User: The target is the antitoxin HipB from Gammaproteobacteria, and the binder is a nanobody. Where do they meet?

Target sequence: MVITTAKMLSHVIREFRYQGDLSQTDVAKLSGTTQARISAFENEPERTKLETLFKILAGLELELIVQPRKKSSDTARSIKEPTATYDDDEAW

Starting nanobody: EVQLVESGGGVVQPGGSLRLSCAASGFTIRTYSLYWYRQAAGIERELIASISIYDEAFYVDSVKGRFTISRDNSENTMYLQMNSLRAEDTGLYYCTALRYTLRAGVSASTTEYWGQGTLVTVSS

Backbone model:
Amino acid sequence: MVITTAKMLSHVIREFRYQGDLSQTDVAKLSGTTQARISAFENEPERTKLETLFKILAGLELELIVQPRKKSSDTARSIKEPTATYDDDEAW
Amino acid sequence: EVQLVESGGGVVQPGGSLRLSCAASGFTIRTYSLYWYRQAAGIERELIASISIYDEAFYVDSVKGRFTISRDNSENTMYLQMNSLRAEDTGLYYCTALRYTLRAGVSASTTEYWGQGTLVTVSS
């Protein structure tokens, strides 16, 4: 999944929390942070420190991949990332 | 057999409306996050809308206020209502379903299904 804004990132991560049947407190415990910081991330992600983001990602067993954006004339390795159906999918 | 099948694409004038459907078979959508993607010619596929398992919708800015995503778990179908269509909305529209699980003592896992796409052309 290609994510280009903080709002999109916070929405996607909230969806992972919902599907895991986790409360904000559960994610806080998994991430070594507070429920208040999880709530702040989900509601105002643009104000969240990167350190807190990476704690949340680690707690949910998610990772970030940084890659160049593809332009219309270029061949890009990320063009098929929506077809990731692997059980161990680590890319979003 | 698991399938997502998009329908409702077609040719419309600028300012027109279309309603896309994404019908699922072989699984139930109730526990899946659902997404619409758009791919215009020469551009990478982009997420445009999503709807959570709790019916919370998200839209990218380019479609917000014009497009409405919805789901009907009893019909096992997701919809995209597209209003005030513009030439830049032309493209191939894909639906996807994603399930993520995380359990104590078990690594996280994902299941992801894709449709084959339905073409929307906005042209006078």
């Amino acid at each position: 999944m290609v994510i280009t804004t903080a709002k999109m990132l916070s929405h996607v991560i909230r969806e992972f929390r919902y599907q895991g049947d986790l409360s904000q407190t559960d994610v806080a415990k998994l991430s070594g942070t507070t429920q208040a910081r999880i709530s702040a991330f989900e509601n105002e992600p643009e104000r969240t420190k990167l350190e807190t983001l990476f704690k949340i990602l680690a707690g949910l067993e998610l990772e970030l991949i940084v890659q160049p954006r593809k332009k219309s004339s270029d061949t890009a390795r990320s063009i098929k990332e929506p077809t990731a159906t692997y059980d161990d999918d680590e890319a979003w | 057999e698991v399938q997502l099948v998009e329908s409702g694409g077609g040719v419309v004038q600028p300012g027109g409306s279309l309603r896309l459907s994404c019908a699922a078979s072989g699984f139930t959508i109730r526990t899946y996050s659902l997404y619409w993607y758009r791919q215009a010619a020469g551009i990478e596929r982009e997420l445009i809308a999503s709807i959570s398992i709790y019916d919370e919708a998200f839209y990218v800015d380019s479609v917000k206020g014009r497009f409405t995503i919805s789901r009907d778990n009893s019909e096992n179908t997701m919809y995209l209502q597209m209003n005030s269509l513009r030439a830049e909305d032309t493209g191939l529209y894909y639906c996807t379903a994603l399930r993520y699980t995380l359990r104590a003592g078990v690594s996280a896992s994902t299941t992801e299904y894709w449709g084959q796409g339905t073409l929307v052309t906005v042209s006078s």

Expert: The site centres on the target's helical stretch from Lys7 to Gly20, along with its N-terminus and the regions around Leu60 and Lys70. Both chains are numbered sequentially, without an antibody scheme. All structures and binding effects here are computed, and only experiments could confirm them.

User: What does Tyr32Asn/Ser33Arg do in CDR1?

Expert: Tyr32 has no stable contact, while Ser33 hydrogen-bonds to target Glu15 and Gln19. The predicted effect is negative, with no reliable pose to inspect. Arginine may be too long for serine's place against the helix, though either mutation could be responsible.

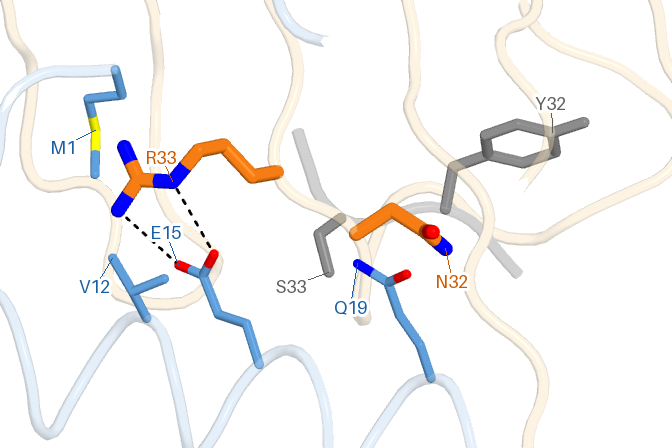
Tyr32Asn/Ser33Arg near target Glu15 and Gln19, with old side chains gray, new ones orange and target residues blue. Here and below, any dashes link polar atoms that lie close in one sampled model; the discussion ignores those that don't recur across predictions.

User: And Thr110Pro/Glu112Tyr in CDR3?

Expert: Thr110 makes no lasting contact, and Glu112 only grazes target Thr83. This mutant is less likely to bind than the start, by the model, and its placement is uncertain. Proline might distort the loop's backbone.

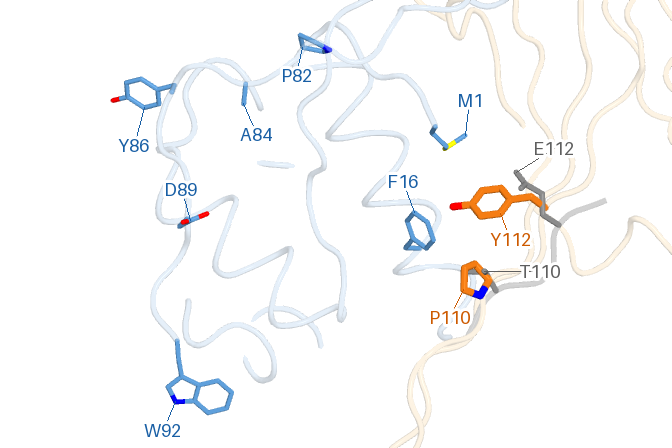
Thr110Pro/Glu112Tyr, with target Met1, Phe16, Pro82 and Tyr86.

User: What about Ser52Asn/Tyr100Leu?

Expert: Ser52 in CDR2 rests against target Glu15 and Tyr18. Tyr100 in CDR3 lies against target Phe16 and Gln19, hydrogen-bonding to the target's Leu60 backbone and, through its own backbone, to Gln19. Predicted affinity decreases sharply, and no dependable pose emerges. Leucine lacks tyrosine's ring and hydroxyl, a plausible cost, but asparagine may contribute too.

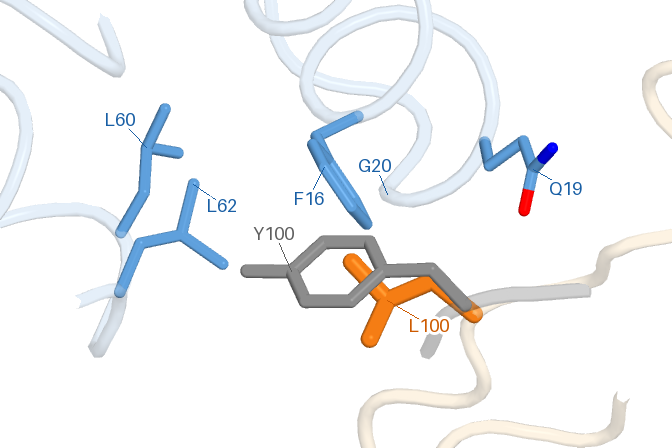
Tyr100Leu overlaid on the earlier pose, with target Phe16, Gln19 and Leu60.

User: How does Glu112Ala fare alone?

Expert: Glu112 has just that glancing contact with target Thr83. The mutation is predicted to be neutral, so the start remains the current lead. The pose shifts and alanine finds no regular partner, suggesting that the glutamate adds little.

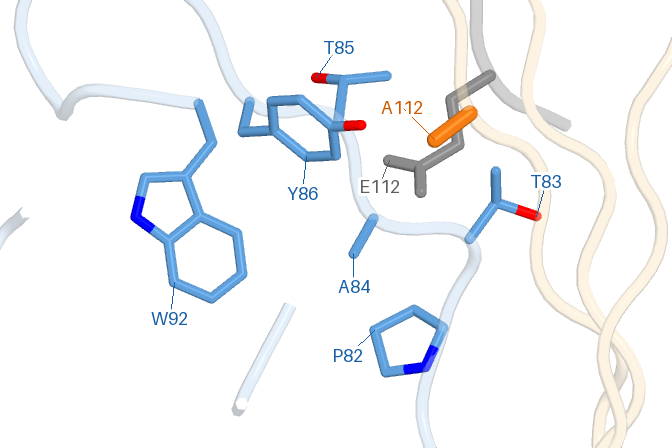
Glu112Ala, with target Pro82, Thr83 and Ala84.

User: What happens with Ser33Arg/Leu102Phe?

Expert: Ser33 bonds to target Glu15 and Gln19, and Leu102 in CDR3 leans on target Leu60 and Glu61. Computed binding goes down steeply. Without a trustworthy structure, crowding by either larger side chain is only a guess.

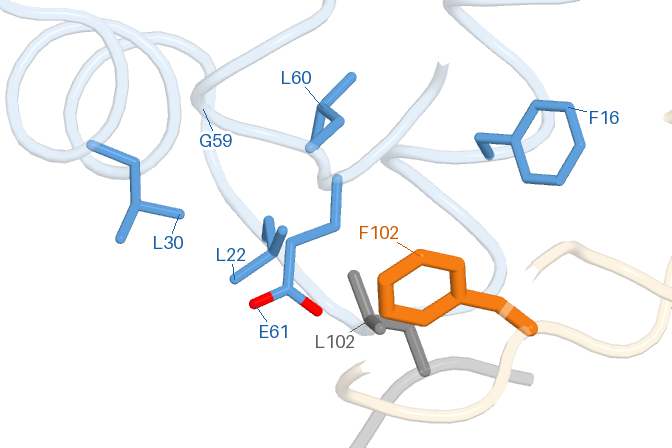
Leu102Phe, with target Leu30, Leu60 and Glu61.

User: And Ser52Arg/Arg99Gln?

Expert: Ser52 sits against target Glu15 and Tyr18, while Arg99 in CDR3 brushes target Gln19. The predicted effect is strongly negative, and the new contacts are unresolved. Arginine may not fit at position 52 despite the nearby glutamate, although its effect is not isolated.

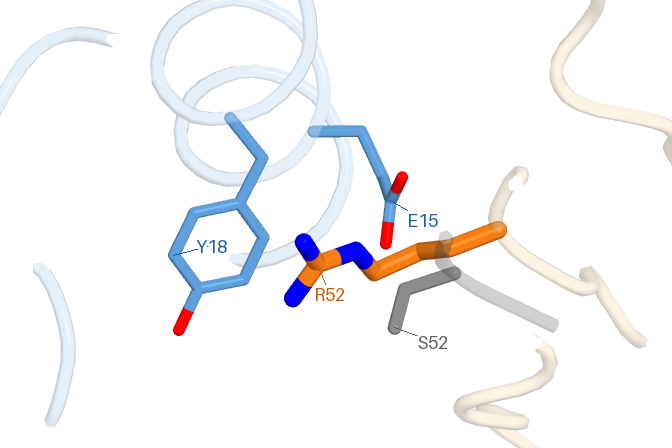
Ser52Arg beside target Glu15 and Tyr18.

User: What does Arg99Ile do?

Expert: Arg99 makes only that faint contact with target Gln19. Predicted affinity increases, and this mutant becomes the current lead. Isoleucine touches Gln19 just as lightly, so the contacts do not explain the gain. Its branched side chain might steady CDR3.

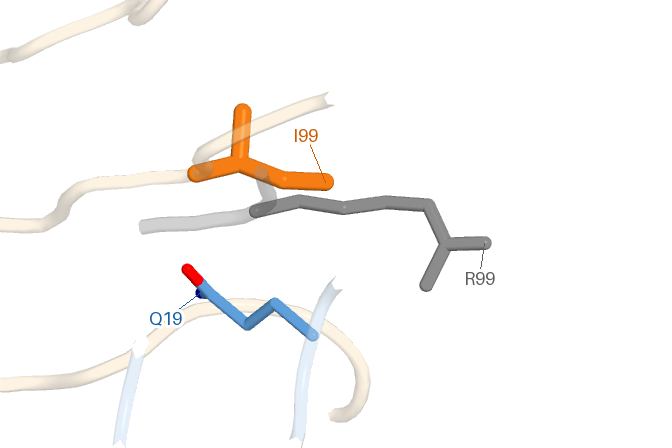
Arg99Ile beside target Gln19.

User: How about Ser33His/Phe58Thr on that background?

Expert: Ser33 still bonds to target Glu15 and Gln19, and Phe58 in CDR2 covers target Lys7, Met8 and His11. By the model, the mutant is much less likely to bind, and it has no clear pose. Histidine could crowd the helix, while threonine offers far less packing surface than phenylalanine.

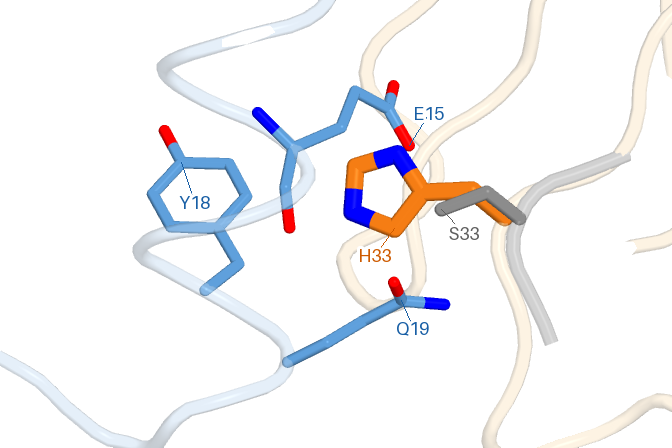
Ser33His overlaid on the earlier pose, with target Glu15, Tyr18 and Gln19.

User: And Ser52Arg/Phe58Tyr?

Expert: In the current lead, Ser52 touches target Tyr18, and Phe58 meets target Lys7, Met8 and His11. The pair is predicted to be highly deleterious, with no reliable geometry. Tyrosine keeps the ring, so arginine's bulk seems the likelier cause, but the added hydroxyl could also matter.

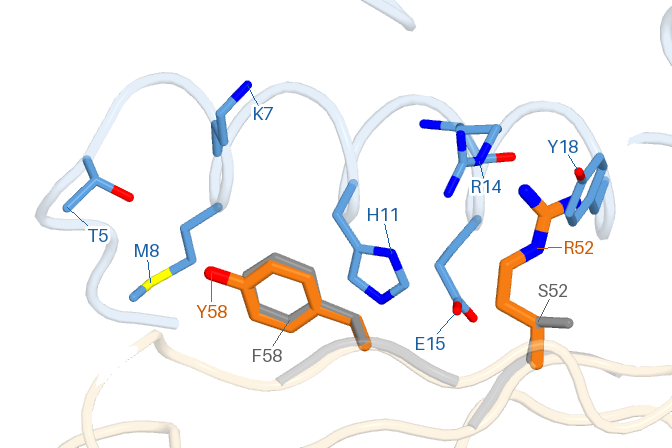
Ser52Arg/Phe58Tyr overlaid on the earlier pose, with target Met8, His11, Glu15 and Tyr18.

User: What about Ala108His in CDR3?

Expert: Ala108 nestles against target Glu61 and hydrogen-bonds to it through the binder's backbone. Computed binding goes down. Histidine still touches and bonds to Glu61, and binder Ala104 gains contact with target Leu30, but the backbone bond is gone. That bond may hold the loop better than one from a mobile side chain.

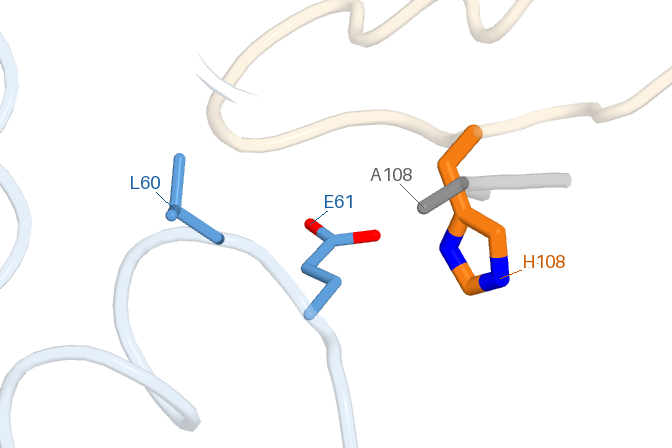
Ala108His beside target Leu60 and Glu61.

User: How does Ser52Thr/Phe58Asn compare?

Expert: Both original residues face the target helix, Ser52 at Tyr18 and Phe58 at Lys7, Met8 and His11. Predicted affinity decreases greatly, and the complex cannot be placed with certainty. Losing the aromatic surface may be costly, as may branching at position 52.

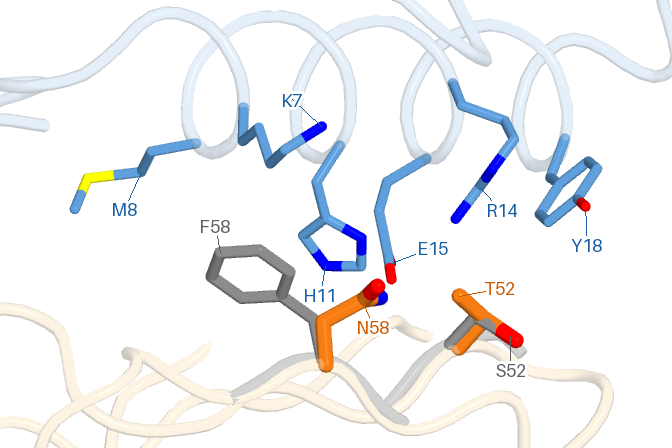
Ser52Thr/Phe58Asn overlaid on the earlier pose, with target Lys7, Met8, His11 and Tyr18.

User: And Ser33Asp/Ser52Pro?

Expert: Ser33 bonds to target Glu15 and Gln19, with Ser52 against target Tyr18. The predicted effect is very negative, leaving no dependable contacts to read. Aspartate could repel Glu15, and proline could bend CDR2.

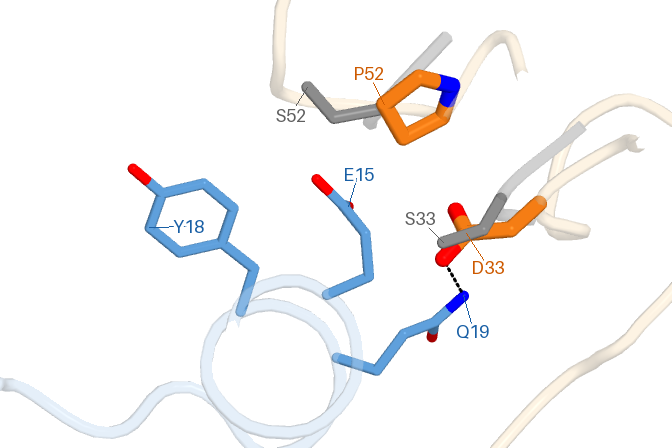
Ser33Asp/Ser52Pro, with target Glu15, Tyr18 and Gln19.

User: What does Ile29Lys/Tyr32Pro do?

Expert: In CDR1, Ile29 has no consistent partner, and Tyr32 skims target Gln19. Computed binding goes up substantially, making this the current lead, with Arg99Ile retained. Lys29 forms a salt bridge with target Asp21, lies against Tyr18 and hydrogen-bonds to the Tyr18 and Gln19 backbones. Pro32 only grazes target Glu15 and Gln19.

The pose also shifts. Binder Arg30 meets target Tyr18, binder Glu44 forms a salt bridge with target Lys70, and binder Ser33 trades its bond to target Gln19 for a backbone bond to Glu15. Binder Leu47 leaves target Met8, and binder Ser50 loses its bond to target His11. Lysine plausibly suits the exposed carbonyls at the helix end, while proline may shape the loop, but their contributions cannot be separated.

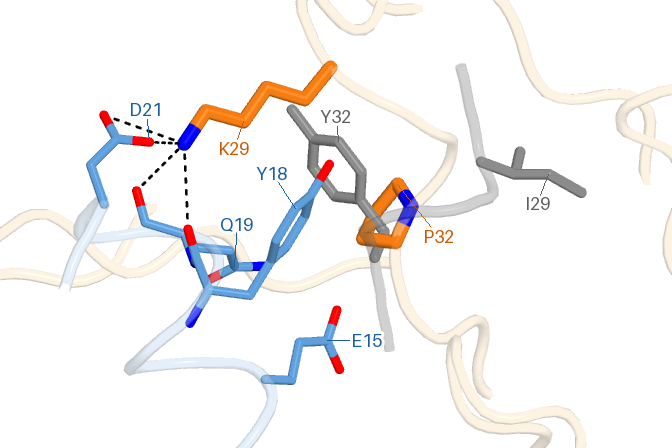
Ile29Lys/Tyr32Pro with the old binder overlaid on the new pose, beside target Glu15, Tyr18, Gln19 and Asp21.

User: How about Leu98Ile in CDR3?

Expert: Leu98 contacts target Phe16, and its backbone bonds to target Gln19. Predicted affinity is about unchanged, so the current lead keeps leucine. In a shifted pose, isoleucine touches target Met1 and Phe16 but lacks the backbone bond, and binder Leu102 leaves target Glu61. The gains and losses may cancel.

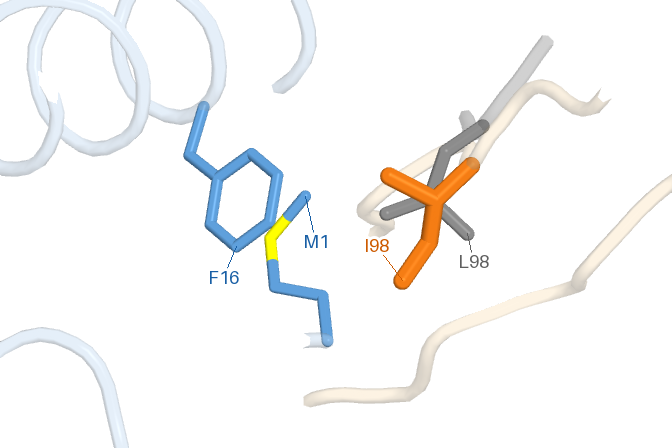
Leu98Ile beside target Met1 and Phe16.

User: And Leu98Phe/Ser107Pro?

Expert: Leu98 has those same contacts with target Phe16 and Gln19, while Ser107 in CDR3 lightly touches target Glu61. The pair is predicted to be beneficial and joins the current lead. Phe98 rests on target Met1 instead of Phe16 and keeps the backbone bond, while Pro107 stays at the margin of Glu61. Binder Leu47 gains target Val2, but binder Ile53 and Leu102 lose their packing against target Tyr18 and Glu61, respectively. The benefit could come from the larger ring, a stiffer loop or both.

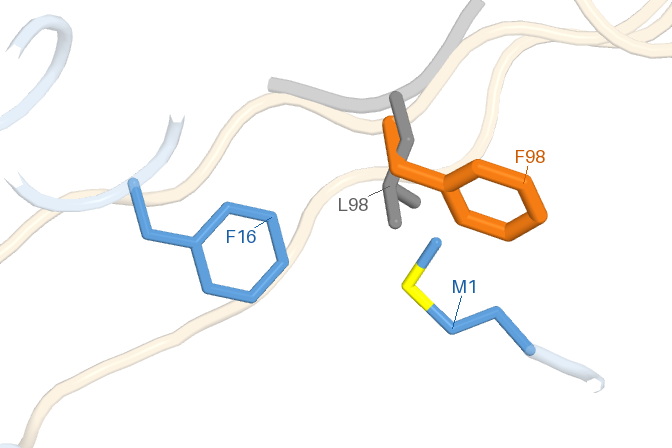
Leu98Phe beside target Met1 and Phe16.

User: What happens with Ser33Phe/Phe98Pro?

Expert: Ser33 bonds to target Glu15 through both side chain and backbone. Phe98 touches target Met1, and its backbone bonds to target Gln19. The model makes this mutant far less likely to bind and gives it no settled pose. Phenylalanine lacks serine's hydroxyl and proline has no backbone NH, so either could disrupt these bonds.

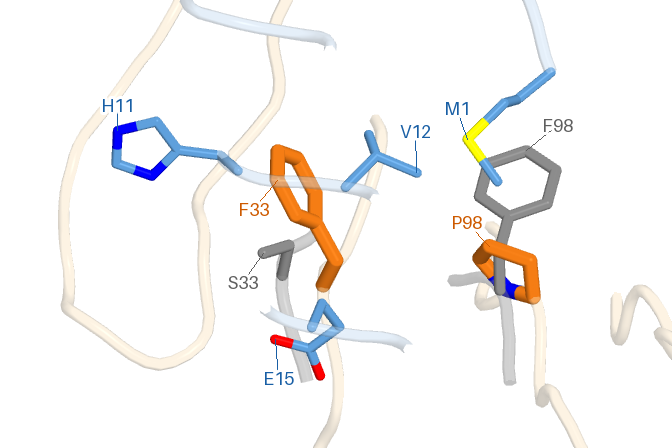
Ser33Phe/Phe98Pro, with target Met1, His11, Val12 and Glu15.

User: Which design comes out best overall?

Expert: The one carrying Ile29Lys/Tyr32Pro/Leu98Phe/Arg99Ile/Ser107Pro. Its predicted binding is far better than the start's, and its interface is modelled with confidence.

Final sequence: EVQLVESGGGVVQPGGSLRLSCAASGFTKRTPSLYWYRQAAGIERELIASISIYDEAFYVDSVKGRFTISRDNSENTMYLQMNSLRAEDTGLYYCTAFIYTLRAGVPASTTEYWGQGTLVTVSS

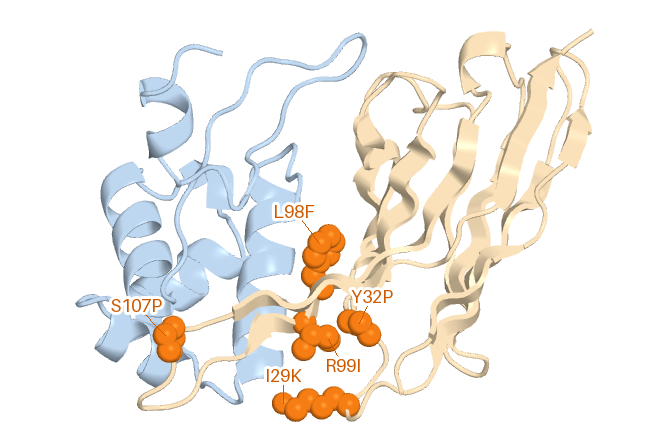
The whole final complex, with the target pale blue, the binder pale orange and side chains that differ from the start as orange spheres.

User: So what does this target want from a binder?

Expert: The predictions favor small hydrogen-bonding residues against the helix, flanked by aromatics. In the final design, binder Ser33 bonds to target Glu15, and binder Ser52 to target His11. Among the binder's rings, Phe58 covers target Lys7, Met8 and His11, Tyr54 meets target His11 and Arg14, and Tyr100 lies on target Phe16, Leu60 and Leu62. Backbone bonds tie binder positions 98 and 100 to target Gln19, and Ala108 to target Glu61.

They also favor binder Lys29 near target Asp21 together with Pro32, Phe98 together with Pro107, and isoleucine over arginine at 99. They argue against histidine at 108, the Thr110Pro/Glu112Tyr pair, larger residues at 33 or 52, and replacing Phe58 or Tyr100. Those last four positions change only in double mutants, so their individual needs remain inferences.